# Minibinder mutations against a DUF6036 domain-containing protein

The target was a DUF6036 domain-containing protein from Bacteria candidate phyla.

Target sequence: MNKDLKEFLKSFNAQKVEYMIVGGIAVAYYGYPRYTGDIDVWVKKSRENANKIISAINNFGYAGLDLSIEELIKDNMVFQLGVEPNRIDMITDVDGLTYDEAEKNKKEVLIEDVETYMISLADLKKNKKASGRHKDLEDIENLP

Starting binder: MRRRGPHILIVQDITLEEAERIVEKSKERGFEILKVQVYPKPGTDLVTLKLTFIPLTEEAAAQ

The predicted pose of the binder on its target:
């Protein structure tokens, strides 16, 4: 995990942002270790959490990002911060699950000494099955 | 039915030329550009790009 990603997650944790790691990093965690260029962070849609996200991003980098609470609580949003290899994607929804359902099963894990919250294996499989792309179905085959 | 909403790309500390290339590349990929915002960083020649767009295919979600 690079320095910028570590500082991003530390800032989220310091502001007590409600989030879960999903996507490729979660697949690598449960399946086989591999390099990914991006991190996918599923964030809870609430005004309280949106305020925490904005605070965390301001403390992490710049006050000039012009993110709004209204943007952060909308359904099906993707916020792409940066470009590869250090791109961070914040997403407000995933297929097949609600945040509240997945939150009950979330895992607290250490990734390179950074405390993070991660989607459970069972919920990751639900998400990949609901998405149904060829890549997602391949991911399921590599999961225990 | 798959859900869909706008994506917001934020890229910090790039030159204006780099920001223009990102916008042009997005147009070349067929993305529907909704809004382009460019914020100068005082005291530098760098900018922050905030690009709001609709991806036309699922390729943009490839991680």
């Amino acid at each position: 995990m690079n320095k910028d990603l570590k500082e991003f997650l530390k800032s989220f944790n310091a502001q007590k942002v409600e989030y879960m790691i999903v996507g490729g990093i979660a697949v690598a965690y449960y399946g086989y270790p591999r390099y990914t260029g991006d991190i996918d962070v599923w964030v809870k849609k609430s005004r309280e959490n949106a305020n925490k996200i904005i605070s965390a991003i301001n403390n992490f980098g710049y006050a000039g990002l012009d993110l709004s609470i209204e943007e952060l609580i909308k359904d099906n949003m993707v916020f792409q911060l940066g470009v590869e290899p250090n791109r961070i994607d914040m997403i407000t929804d995933v297929d097949g699950l609600t945040y509240d359902e997945a939150e009950k099963n979330k895992k607290e894990v250490l990734i390179e000494d950074v405390e993070t919250y991660m989607i459970s294996l069972a919920d990751l499989k639900k998400n990949k099955k609901a998405s149904g792309r060829h890549k997602d179905l391949e991911d399921i085959e590599n999961l225990p | 039915m798959r859900r869909r909403g706008p994506h917001i790309l934020i890229v910090q500390d790039i030159t204006l030329e780099e920001a223009e290339r990102i916008v042009e590349k997005s147009k070349e990929r067929g993305f529907e550009i909704l809004k382009v915002q460019v914020y100068p960083k005082p005291g530098t020649d760098l900018v922050t790009l905030k690009l709001t767009f609709i991806p036309l295919t699922e390729e943009a979600a490839a991680q």

All structures here were computed, and every effect on binding is a prediction drawn from them, not a measurement.

## The binder's first strand and its neighbors

Trial 1 introduced p.Ile8Trp and p.Gln63His, which were expected to reduce affinity. Ile8, in the binder's first strand, had rested against target Glu71, Met77 and Phe79 while its backbone paired with Val78 and Gln80. The binder's C-terminal Gln63 had made a backbone hydrogen bond to target Arg87. The variant could not be placed reliably; tryptophan may have been too bulky.

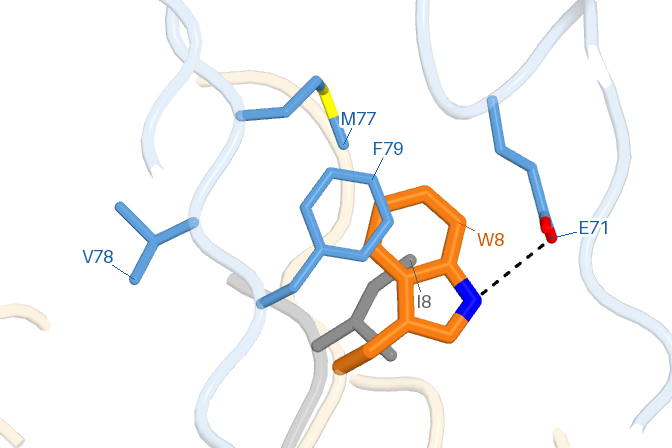
The p.Ile8Trp site, with the old side chain in gray, the new one in orange, and target Glu71, Met77, Val78 and Phe79 in blue. Here and below, any dashes link polar atoms that lie close in one sampled model; the text counts only contacts that most of the models share.

Trial 2 combined p.Arg4Tyr, p.Lys41Met and p.Lys50Asp, and affinity was expected to fall. Binder loop residues 4 and 41 had made little or no contact, but Lys50, in the third strand, had formed salt bridges with target Asp66 and Glu71. No dependable binding mode emerged. Aspartate would plausibly be repelled by those acids.

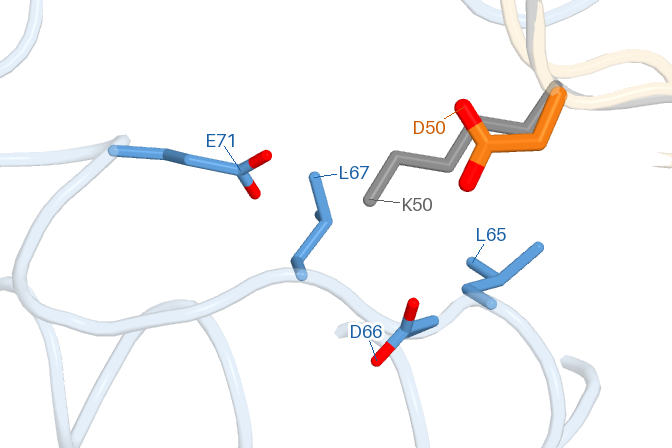
The p.Lys50Asp variant laid onto the earlier pose, near target Asp66, Leu67 and Glu71.

In trial 3, p.Ile8Trp, p.Leu9Tyr and p.Lys50Arg were also expected to reduce affinity. Arginine preserved the positive charge, but rings replaced both Ile8 and its neighbor Leu9, which had lain against target Gln80. The binder's placement was uncertain, perhaps because the rings crowded the paired strands.

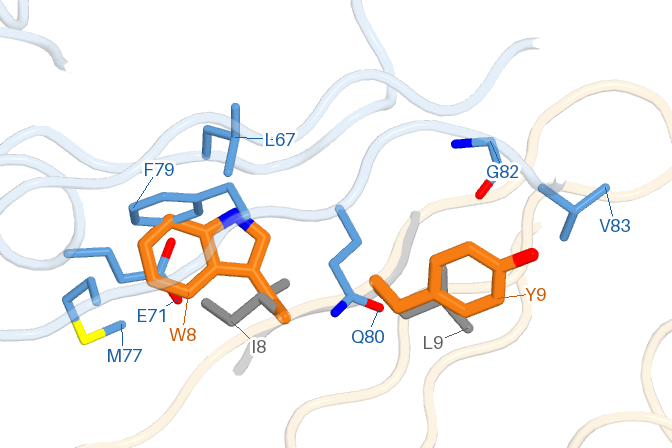
The p.Ile8Trp and p.Leu9Tyr mutations laid onto the earlier pose, near target Met77, Phe79 and Gln80.

Trial 4 brought p.Arg4Lys, p.Leu9Phe and p.Val11Phe, with lower affinity expected. Binder Arg4 had only grazed target Asn76, whereas Leu9 and Val11 had touched the target from Gln80 to Val83. The model found no convincing complex, and the added aromatic bulk seemed a likelier cause than the conservative loop change.

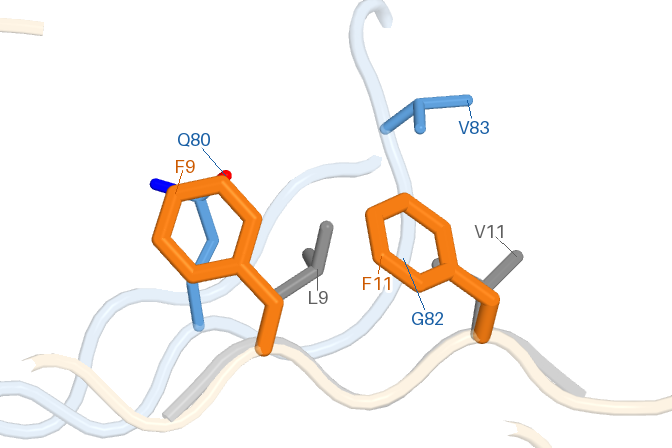
The p.Val11Phe and p.Leu9Phe sites beside target Gln80, Gly82 and Val83.

The trial 5 pair, p.His7Phe and p.Val11Phe, was expected to weaken binding. Binder His7 had touched target Val78 and hydrogen-bonded to Gln80, a bond that a phenylalanine side chain cannot make. With the complex unresolved, that loss could not be separated from possible crowding at position 11. The starting design remained the parent.

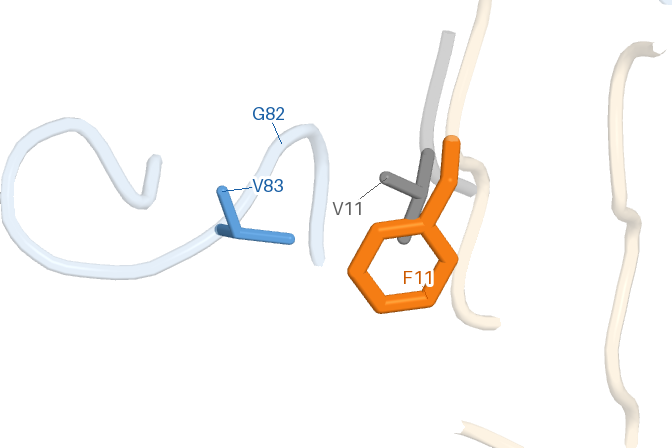
The p.Val11Phe site beside target Gly82 and Val83.

## The N-terminal loop and the strand pairing

Trial 6 made p.Arg2Tyr and p.Pro6Val, which were expected to enhance affinity greatly. Binder Val6 kept proline's contact with target Met77 and added backbone hydrogen bonds to Asn76 and Val78. Proline lacks an amide hydrogen, so replacing it probably let the strand pairing extend. Tyr2 made no stable contact, much like Arg2, while binder Arg3 gained a salt bridge to target Asp40. This variant became the parent.

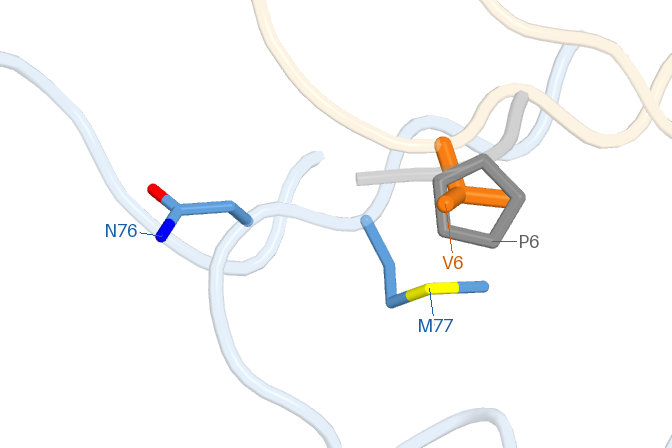
The p.Pro6Val site beside target Asn76 and Met77.

In trial 7, p.Arg3Pro, p.Val6Pro and p.Tyr39Leu were expected to reduce affinity sharply. The prolines removed binder Arg3, which had reached target Asp40, Val78 and Ile91, and the amide hydrogen at position 6. Binder Tyr39 had only brushed target Asp66. No reliable pose remained, consistent with disruption at the start of the strand.

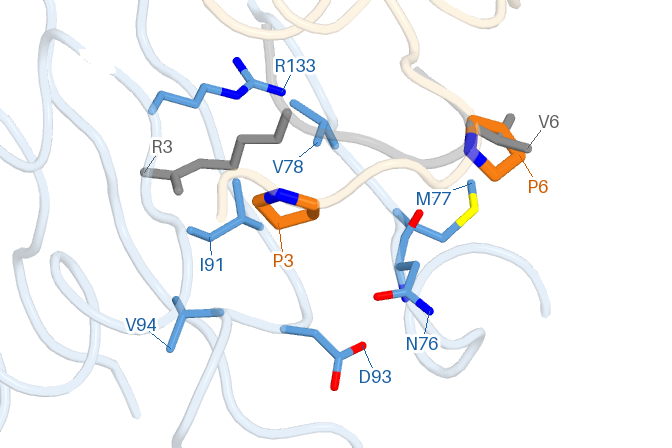
The p.Arg3Pro and p.Val6Pro mutations laid onto the earlier pose, near target Asn76, Met77, Val78 and Ile91.

Trial 8 paired p.Ile10Lys with p.Gln12Met, and a large drop in affinity was expected. Binder Ile10 had nestled among target Tyr62, Leu65 and Leu81, and Gln12 had hydrogen-bonded to the Gly61 backbone. The variant's position was uncertain. Lysine probably suited that hydrophobic patch poorly, and methionine could not replace glutamine's bond.

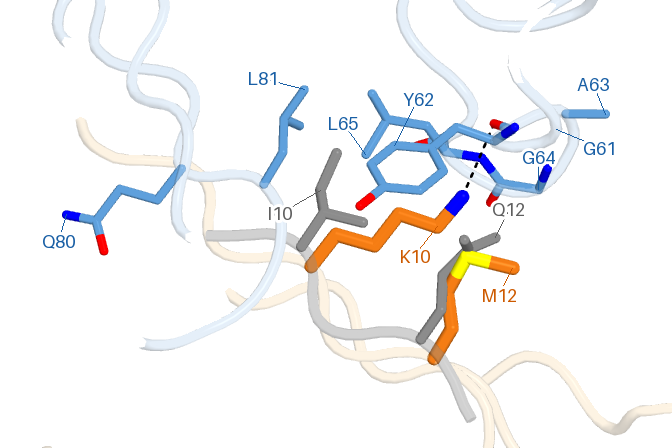
The p.Ile10Lys and p.Gln12Met sites near target Gly61, Tyr62, Leu65 and Leu81.

With p.Tyr2Asp and p.Arg3Leu, trial 9 was expected to bind far more weakly. Binder position 2 had no lasting contact before or after. Leu3 lost arginine's salt bridge to target Asp40 and its packing with Val78 and Ile91, suggesting that hydrophobicity alone could not hold the loop there.

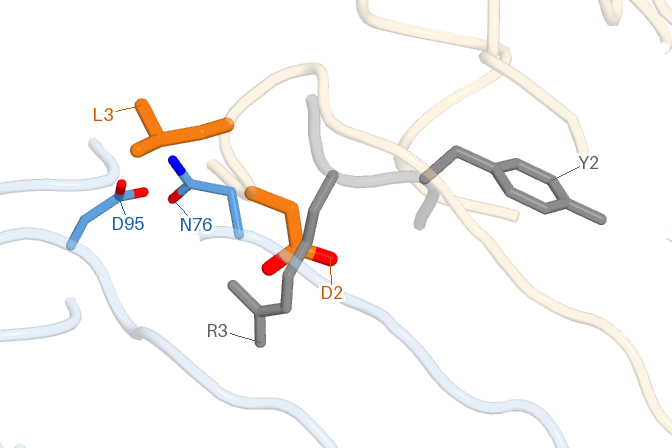
The p.Arg3Leu and p.Tyr2Asp sites, with the old binder laid onto the new pose, near target Asn76 and Asp95.

Trial 10 joined p.Arg4Lys, p.Leu9Tyr and p.Lys50Asp, and affinity was expected to fall steeply. Binder Lys4 did not retain the salt bridge that Arg4 made to target Asp95 in this parent, though Tyr9 still touched Gln80. Binder Asp50 lost lysine's hold on target Asp66 and Glu71. Either lost ion pair could have contributed.

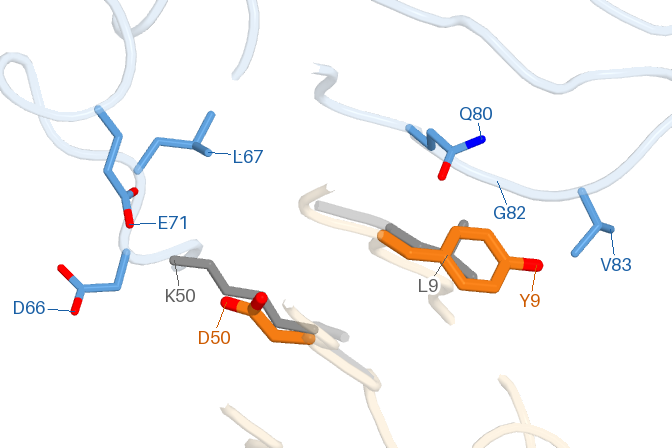
The p.Leu9Tyr and p.Lys50Asp sites near target Asp66, Glu71 and Gln80.

## The two ends of the strand and the acidic patch

Trial 11 introduced p.Arg3His, p.His7Arg and p.Gln12Glu, together expected to enhance affinity. Binder His3 gave up the salt bridge to target Asp40 but hydrogen-bonded to the Asn76 backbone and lay along Asn76, Met77 and Val78. Arg7 stayed against target Val78, and Glu12 against Tyr62, though the bond to Gly61 disappeared. Binder Tyr2 now reached target Arg133, while Val6 lost its bond to Asn76. The reseated loop may have outweighed these losses, and all three mutations were carried forward.

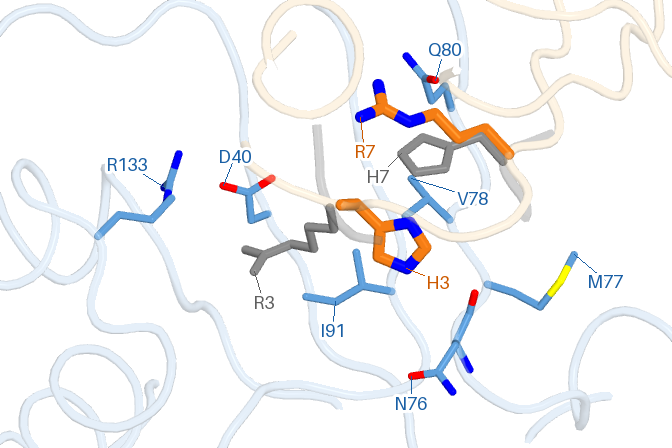
The p.Arg3His and p.His7Arg sites near target Asp40, Asn76, Val78 and Gln80.

In trial 12, p.Glu12Ser and p.Tyr39Asn were expected to raise affinity further. Binder Ser12 kept contact with target Tyr62, while Asn39, in the second strand, lost the hydrogen bond that tyrosine had made to Asp66. These changes did not explain the gain. A small shift may have helped, since binder Arg7 acquired a hydrogen bond to target Gln80 and Ile10 reached Leu67. This became the parent.

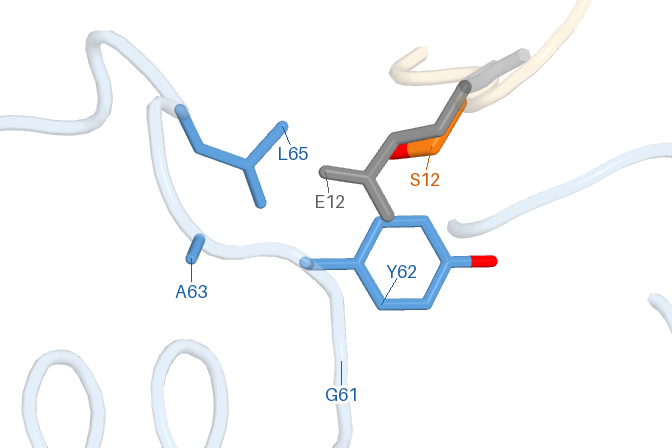
The p.Glu12Ser site beside target Gly61, Tyr62, Ala63 and Leu65.

Trial 13 made p.Ile8Lys, p.Ile10Leu and p.Lys50Glu, which were expected to reduce affinity. Binder Lys8 kept the backbone pairing and formed a salt bridge to target Glu71, but left Met77. Leu10 lost target Leu67. Binder Glu50 gave up its own bridge to Glu71 and put a negative charge beside target Asp66. The new ion pair apparently did not offset the poorer packing and repulsion.

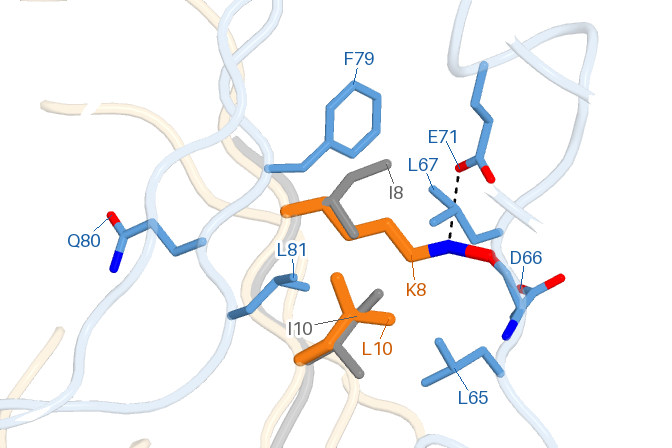
The p.Ile8Lys and p.Ile10Leu sites near target Leu67, Glu71, Phe79 and Leu81.

For trial 14, p.Ser12Glu, p.Ser26Tyr and p.Phe53Met were expected to enhance affinity. Binder Glu12 stayed against target Tyr62 and added a hydrogen bond to the Ala63 backbone. Tyr26 reached from the binder's first helix to hydrogen-bond with target Gln80, where serine had made no stable contact. Met53 lost only a marginal contact with Gln80. Binder Met1 also gained target Val94, and Arg7 settled against Val78 and Gln80. Credit could not be divided, and all three mutations entered the parent.

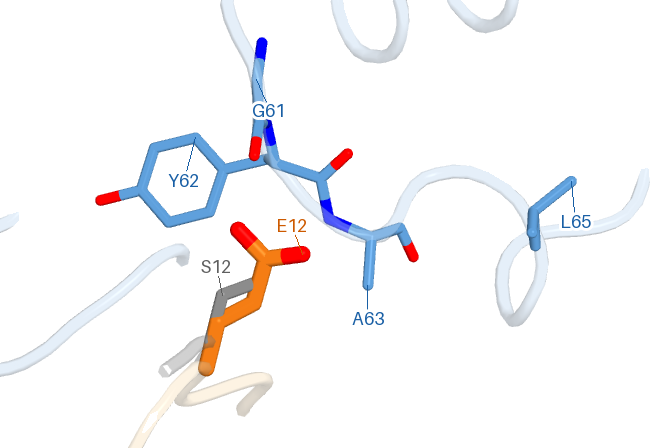
The p.Ser12Glu site beside target Gly61, Tyr62, Ala63 and Leu65.

## The N terminus and the face around target Gln80

Trial 15 combined p.Gly5Glu and p.Leu9Val, with reduced affinity expected. Binder Glu5 touched target Val78, where glycine had only skimmed Asn76, and Val9 kept contact with Gln80. Binder Gln37 gained a hydrogen bond to target Asp66, but Met1 came away from Asp40, Ile91 and Val94. Losing glycine's flexibility may have displaced the N terminus.

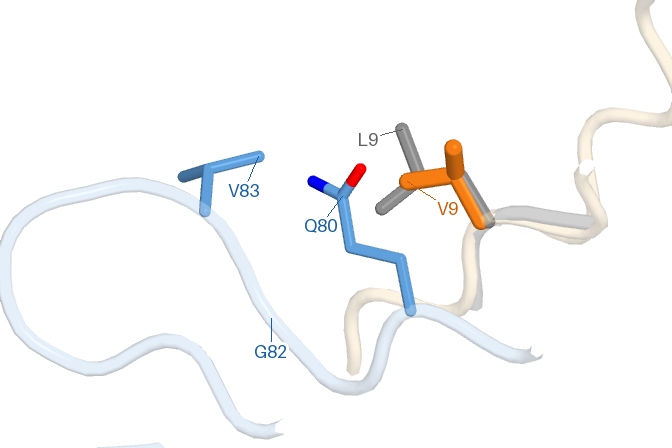
The p.Leu9Val site beside target Gln80, Gly82 and Val83.

In trial 16, p.Met1Leu, p.Tyr2Lys and p.Arg7Leu were expected to reduce affinity substantially. Binder Leu1 kept target Val22, Asp40 and Ile91 and gained a backbone bond to Arg133, but lost Gly23 and Val94. Lys2 traded packing with target Arg133 for a bond to the Ser131 backbone. Leu7 lost arginine's hydrogen bond to target Gln80 and salt bridge to Asp89. Binder His3 and Gln63 also shed contacts, so the damage was probably shared.

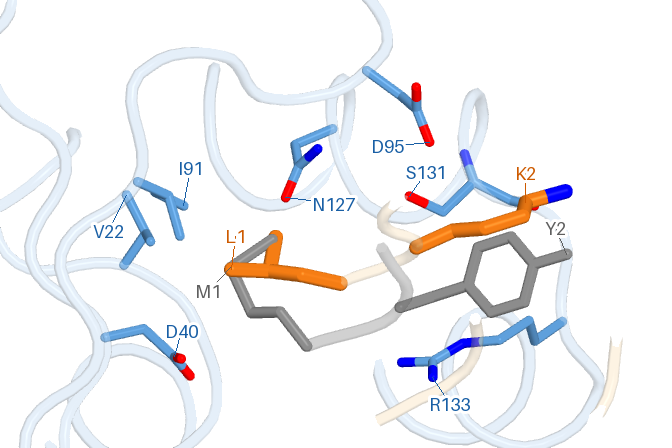
The p.Met1Leu and p.Tyr2Lys sites near target Val22, Asp40, Ile91, Ser131 and Arg133.

Trial 17 introduced p.Leu9Glu, p.Val11Glu and p.Glu12Arg, and much lower affinity was expected. Binder Glu9 hydrogen-bonded to target Gln80, Glu11 stayed against Gly82, and Arg12 bonded to the backbone of Gly61 instead of Ala63. Binder Arg7 lost its packing with target Gln80 and its bridge to Asp89. The new acids may have diverted Arg7 or been costly to shield from water.

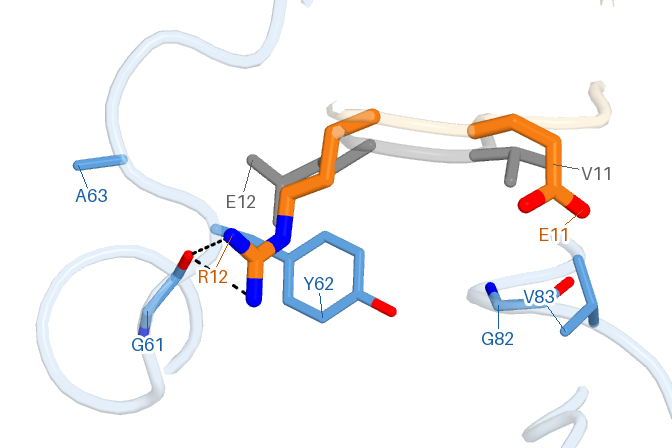
The p.Glu12Arg and p.Val11Glu sites near target Gly61, Tyr62, Ala63 and Gly82.

The trial 18 mutations, p.His3Arg and p.Val6Ala, were expected to leave affinity about the same. Binder Ala6 kept valine's contact with target Met77 and backbone bond to Val78, suggesting that the backbone mattered more than side-chain size. Arg3 exchanged contacts with target Asn76 and Met77 for salt bridges to Asp40 and Asp89, close to the like-charged Arg87. Binder Arg7 lost its own bridge to Asp89, so gains and losses may have canceled. The parent was retained.

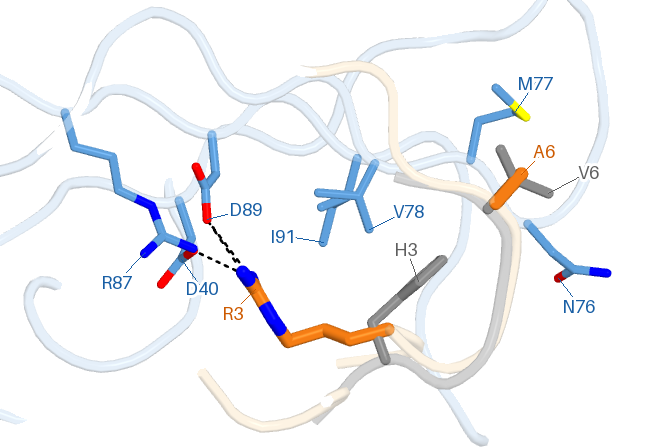
The p.His3Arg and p.Val6Ala sites near target Asp40, Met77, Arg87 and Asp89.

Trial 19 made p.Leu9Val, p.Lys25Gly and p.Arg29Lys, with little change in affinity expected. Binder Val9 again touched target Gln80. In the binder's first helix, Gly25 lost a faint contact with target Val83, and Lys29 avoided arginine's proximity to Arg87. Valine thus appeared tolerable at position 9, pointing toward p.Gly5Glu as the problem in trial 15. These mutations were not kept.

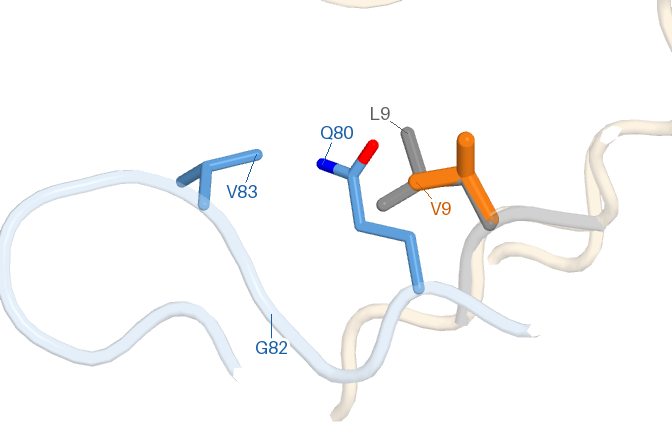
The p.Leu9Val site beside target Gln80, Gly82 and Val83.

## The whole interface

The best design came from trial 14. It carried p.Arg2Tyr, p.Arg3His, p.Pro6Val, p.His7Arg, p.Gln12Glu, p.Ser26Tyr, p.Tyr39Asn and p.Phe53Met. Its interface was modeled with confidence, and its expected affinity was far above that of the starting binder.

Final binder: MYHRGVRILIVEDITLEEAERIVEKYKERGFEILKVQVNPKPGTDLVTLKLTMIPLTEEAAAQ

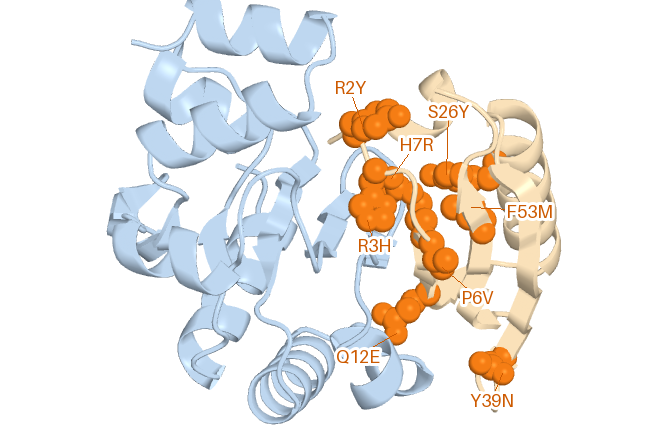
The final complex, with the target in pale blue, the binder in pale orange and side chains differing from the start as orange spheres.

The predictions favored a binder strand paired with target Val78 to Gly82 through the backbones of positions 6, 8 and 10. Position 6 suited valine or alanine. Isoleucine was favored at 8, against target Met77 and Phe79, and at 10, against Leu81, with modest aliphatic side chains at 9 and 11.

Around that core, the models favored binder Lys50 facing target Asp66 and Glu71, Arg7 reaching Gln80 and Asp89, and Tyr26 bonding to Gln80. Position 12 accepted glutamate or serine beside target Tyr62. At the N terminus, the preferred arrangement had Met1 against target Val22, Ile91 and Val94, Tyr2 against Arg133, histidine or arginine at 3, and glycine at 5.

The predictions disfavored proline at binder position 6, aromatic or charged residues from 8 to 11, acids at 50, and nonpolar replacements at 3 and 7. Because every trial changed several residues, these preferences remained inferences from combinations.